Editing a minibinder against ribosomal protein uL30

The target is large ribosomal subunit protein uL30, from the Terrabacteria group.

Target sequence: MAASLRVTQIKSTISHIARNRATVRALGLKRIGHTVEIPDNPATRGMVRQVRFLVTVEEVGGSSKSTAAAANADAGEEKA

Starting binder sequence: SPPPGWLSLQELLAIAREVLRRYPIDESITRREARRIIRRRYPKVSEEDIDVLYDMIRGYVRARRNQ

Structure prediction before any mutation:
């Protein structure tokens, strides 16, 4: 569980539908400019995708530590 | 603070994983089917949290297909 997503709210939820507001709430975002760190997994990426117009996303902690820790985010450039 | 019955991110993740572990879900899952499955085990989950769980579940299913 080394990698995370840093998600920052850049737009208001006031005029948005309840589903998008629920997703922003579940992410822990409280207002424009608020940033949270959440685990990076397919579920959380699905949430961020749902609200991608309201937030910015940065991958965090994916490359600099041990090989096992690095595999989650940046090293997620696939082995292709 | 969130209204009573709204779940935290960690609780939602736990539910989504449990549902995926217990039920044979694929990319055809509809929101209605997901709601039925979730409500059977977690009868007090709000409709809004079901929407979040459905997005989570679809995320996991997409990741499985993406070989």

All structures and binding outcomes here are predictions from modeled complexes of target and binder, not measurements.

Judged against the starting design, E48N, in the binder's third helix, is predicted to make little difference to binding. Asparagine rests against target A22 just as glutamate does, so this contact seems to need neither the charge nor the extra length. The binder keeps E48.

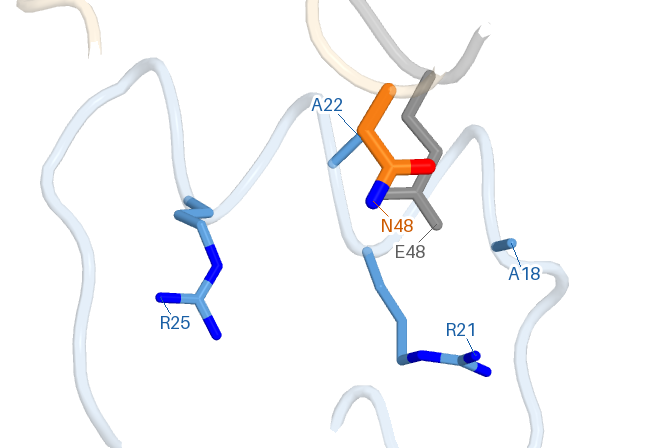
E48N near target A18, R21, A22 and R25, with the old side chain in gray, the new one in orange and target residues in blue. The close-ups each come from a single predicted structure, whose polar contacts are dashed; only those that persist from model to model count as bonds in the text.

The W6Y variant gains predicted affinity. In the loop before the binder's first helix, both tryptophan and tyrosine lie against target R25. Aromatic rings pair well with arginine's flat, charged end, but the shared contact does not explain why tyrosine does better. W6Y is carried forward.

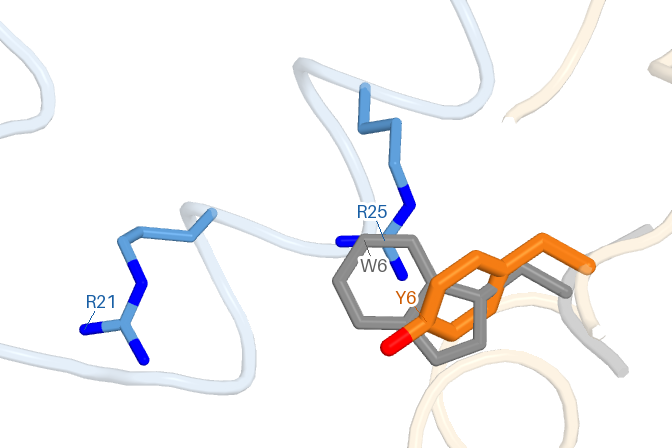
W6Y beside target R21 and R25.

With D49F installed in the third helix, the design is expected to be a weaker binder. Aspartate only grazes target R25, whereas phenylalanine settles against target A26, as does binder L12. However, binder P3 and Y6 lose their packing against target R25, and binder D55 loses a hydrogen bond to target T23. These losses probably outweigh the gains, and the edit is dropped.

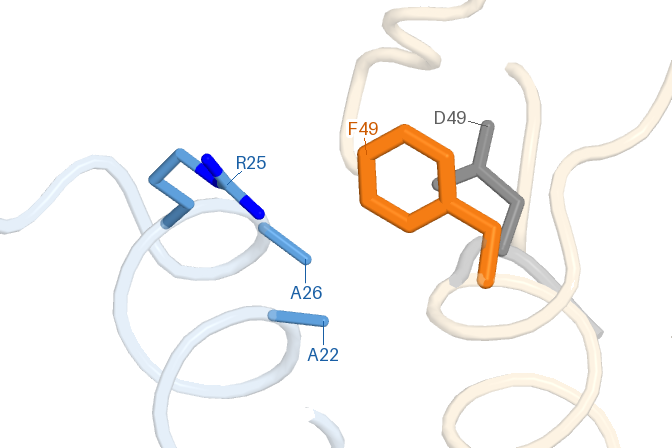
D49F with target A22, R25 and A26.

V52W is predicted to be strongly unfavorable for binding. This third-helix valine nestles among target A22, A26 and M47, and with tryptophan there the binder cannot be placed reliably on the target. The likely reason is that a snug nonpolar site has no room for a double ring. V52 stays.

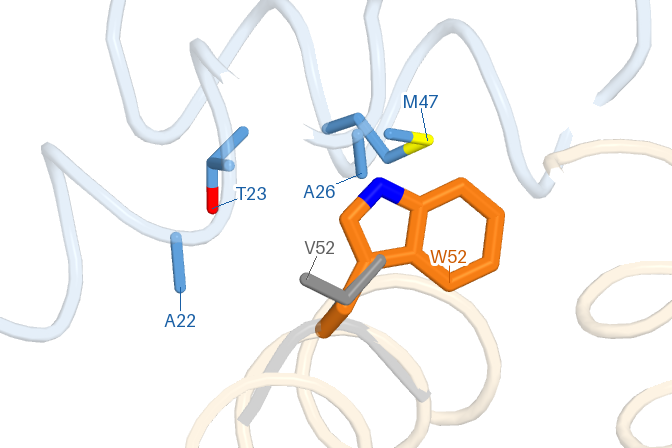
V52W laid onto the earlier design's pose, with target A22, T23, A26 and M47.

L9V, compared with the best design so far, is predicted to reduce affinity sharply. From the first helix, leucine reaches target I38 and M47, while valine loses both and merely brushes target A26. Both side chains are hydrophobic, so reach and shape appear to matter here. L9 is retained.

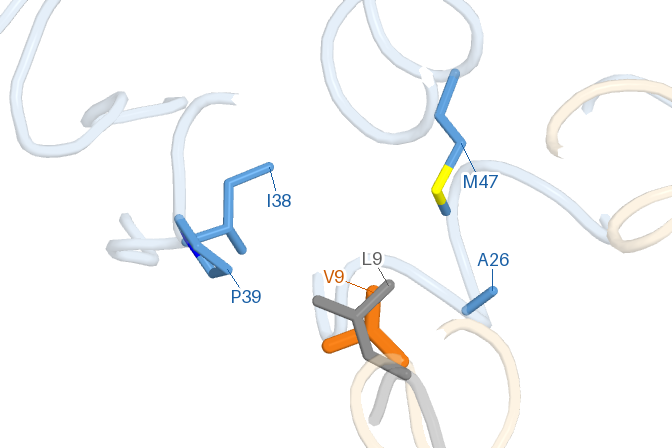
L9V with target A26, I38, P39 and M47.

Judged against the best design so far, E48Q leaves predicted binding about the same. In that design's model, E48 touches target A22 and also forms a salt bridge with target R25. Glutamine keeps only the first contact, and binder R31 comes near the like charge of target R19. The bridge seems dispensable, but the edit offers no gain and is not kept.

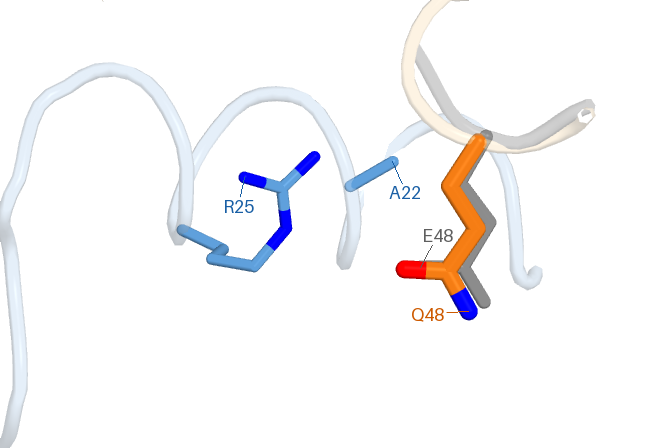
E48Q beside target A22 and R25.

The Q10M variant gains affinity in the prediction. On the first helix, glutamine hardly reaches target P39, but methionine packs against it, plausibly because a flexible nonpolar chain suits the proline ring. Elsewhere, binder Y60 picks up target N41, while binder D55 loses its hydrogen bond to target T23 and its packing against target Q50. Q10M joins W6Y in the best design so far.

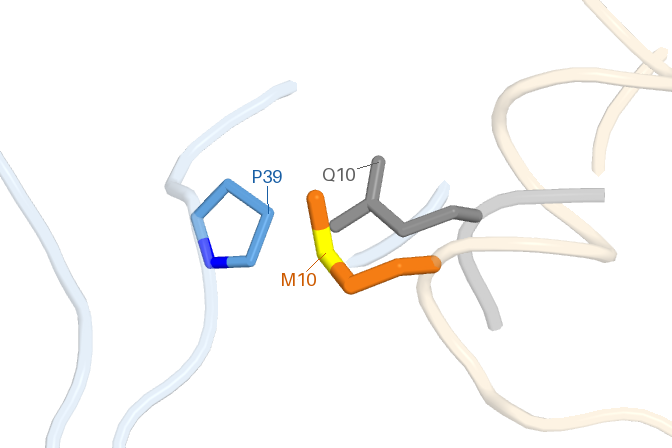
Q10M beside target P39.

With D51Y installed, the binder is expected to bind less well. Both side chains lean on target R19 from the third helix, so the contacts leave the drop unexplained. Removing a negative charge near arginine may contribute. D51 stays.

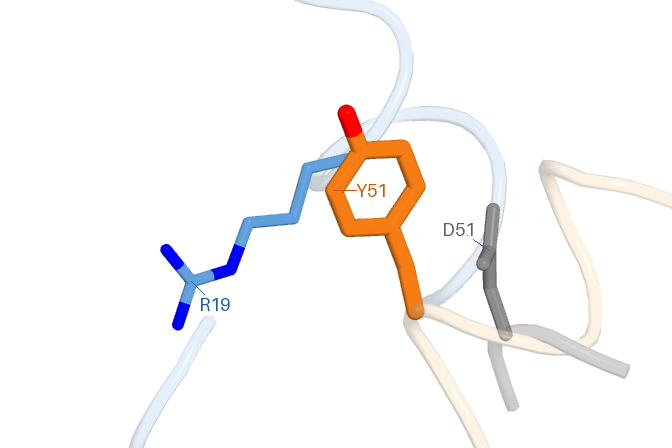
D51Y beside target R19.

D55I is computed to be favorable for binding. This third-helix aspartate forms a salt bridge with target R19. Isoleucine gives that up and packs against target R19, G46, M47 and Q50. Glycine leaves room on the target's surface and methionine offers a nonpolar partner, so filling this space is probably worth more than the charge pair. D55I is carried forward with W6Y/Q10M.

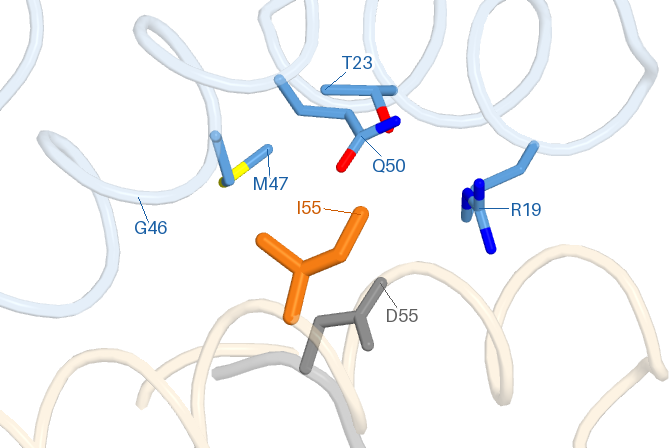
D55I among target R19, T23, G46, M47 and Q50.

Y60T, compared with the best design so far, is predicted to preserve affinity. Late in the third helix, tyrosine covers target N41, P42 and A43, while threonine only skims the last two. The ring's contacts apparently add little. The binder keeps Y60.

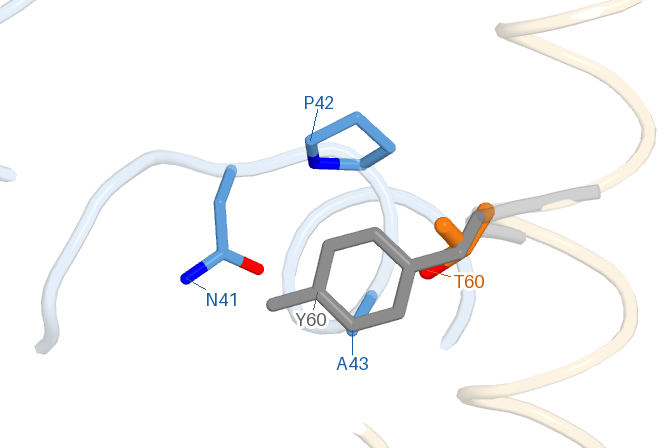
Y60T with target N41, P42 and A43.

Judged against the best design so far, Y6F brings no real change in modeled binding. Phenylalanine lies against target R25 as tyrosine does, suggesting that this loop contact does not depend on the hydroxyl. Y6 remains.

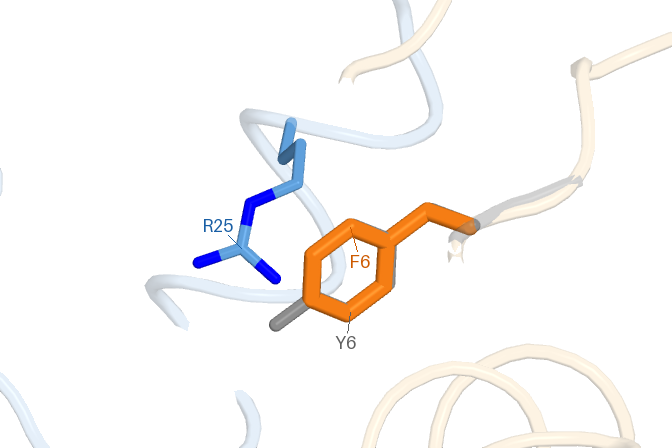
Y6F beside target R25.

The S1M variant loses predicted affinity. Serine, at the binder's amino terminus, has a glancing contact with target K30, and methionine finds no lasting partner on the target. So small a change in contacts does not account for the loss. The edit is discarded.

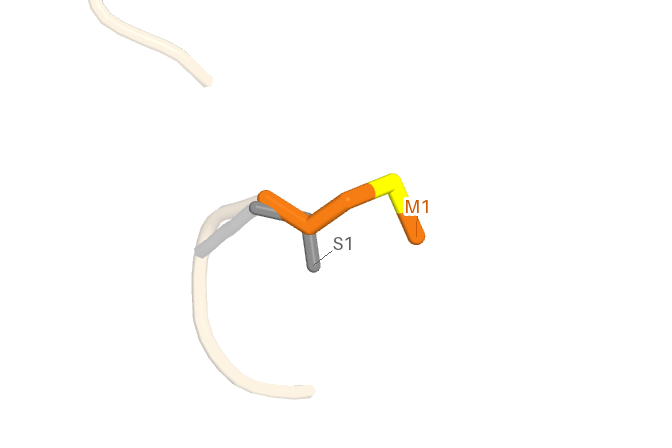
S1M, with no target residue close enough to be drawn.

With D49Y installed, the design is predicted to be an inferior binder. Neither side chain contacts the target consistently, yet binder P3 and Y6 lose their packing against target R25, as they do with D49F. A bulky ring here may disturb how the binder's opening loop meets that arginine. D49 stays.

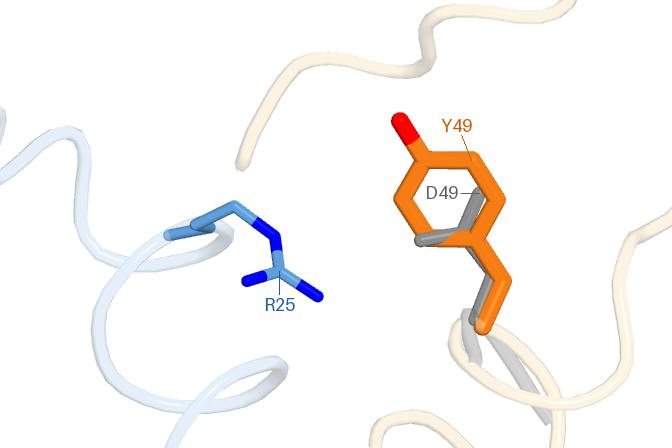
D49Y near target R25.

Y60F is modeled as neutral for binding. Phenylalanine keeps all of tyrosine's contacts, with target N41, P42 and A43, so the hydroxyl appears unnecessary. The edit is not adopted.

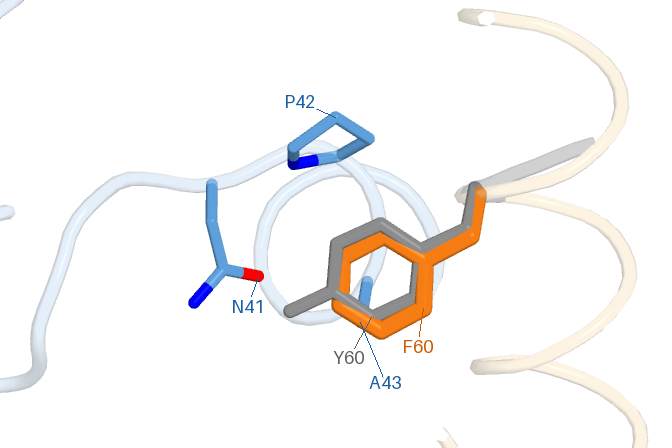
Y60F with target N41, P42 and A43.

L13S, compared with the best design so far, is predicted to leave affinity about level. The first-helix leucine rests on target T44, whereas serine makes no stable contact, and binder M10 also comes away from target P39. L13 thus seems secondary, and the result cautions against crediting the gain from Q10M wholly to the proline contact. L13 is kept.

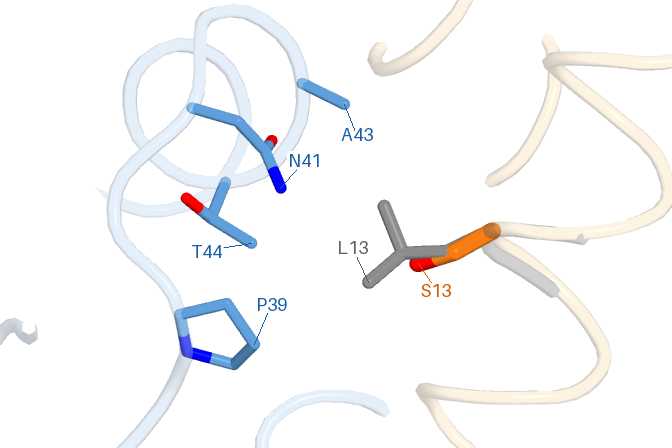
L13S with target P39, N41, A43 and T44.

Judged against the best design so far, Y60I confers essentially no change in predicted binding. Isoleucine keeps target A43 but lets go of target N41 and P42, again suggesting that broad coverage here is optional. Y60 stays.

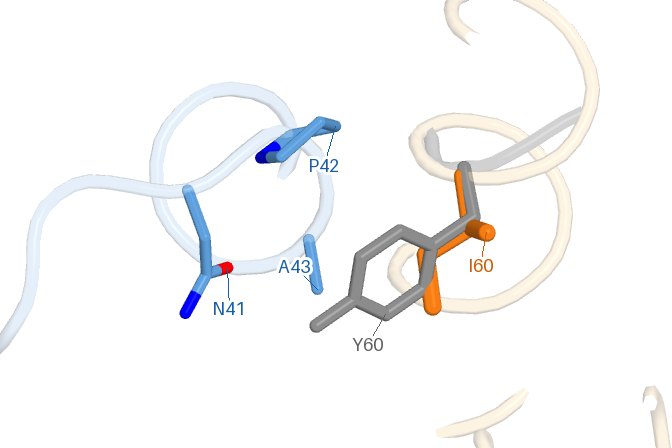
Y60I with target N41, P42 and A43.

The Y60H variant keeps its predicted affinity. Histidine's smaller, more polar ring sits against target P42 and A43 and loses target N41, which fits a position tolerant of both size and polarity. The edit is not carried forward.

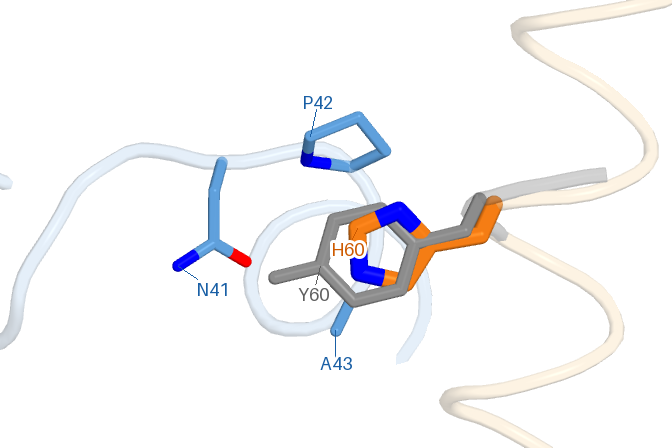
Y60H with target N41, P42 and A43.

The best design overall is W6Y/Q10M/D55I. It is predicted to bind far better than the starting design, and its interface is modeled with confidence.

Final binder sequence: SPPPGYLSLMELLAIAREVLRRYPIDESITRREARRIIRRRYPKVSEEDIDVLYIMIRGYVRARRNQ

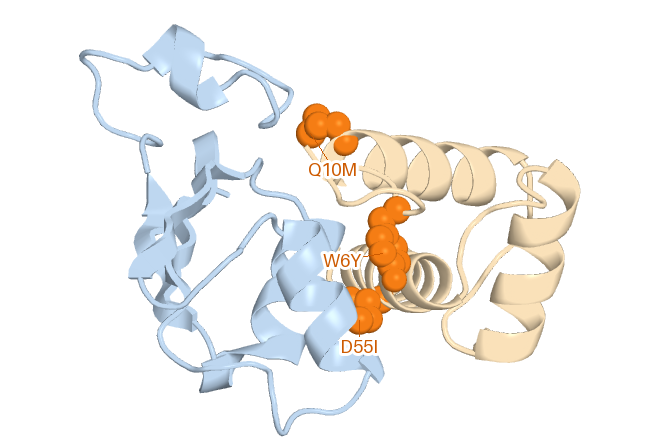
The whole final complex, with the target in pale blue, the binder in pale orange and the side chains that differ from the start as orange spheres.

Against this target, the predictions favor a closely fitted nonpolar core around target M47, supplied by binder L9, V52 and I55, along with M56, which is untested. Position 9 needs leucine's reach, position 52 suits a compact valine, and position 55 does better with isoleucine than with a salt-bridging aspartate. Around that core, they favor tyrosine or phenylalanine at binder position 6, against target R25, and methionine at binder position 10, near target P39. Binder positions 13, 48 and 60 touch the target but tolerate every replacement tried.

The predictions argue most strongly against shortening binder L9 to valine or enlarging V52 to tryptophan. They also disfavor aromatic rings in place of binder D49, tyrosine in place of D51 and, for reasons the contacts do not reveal, methionine in place of S1.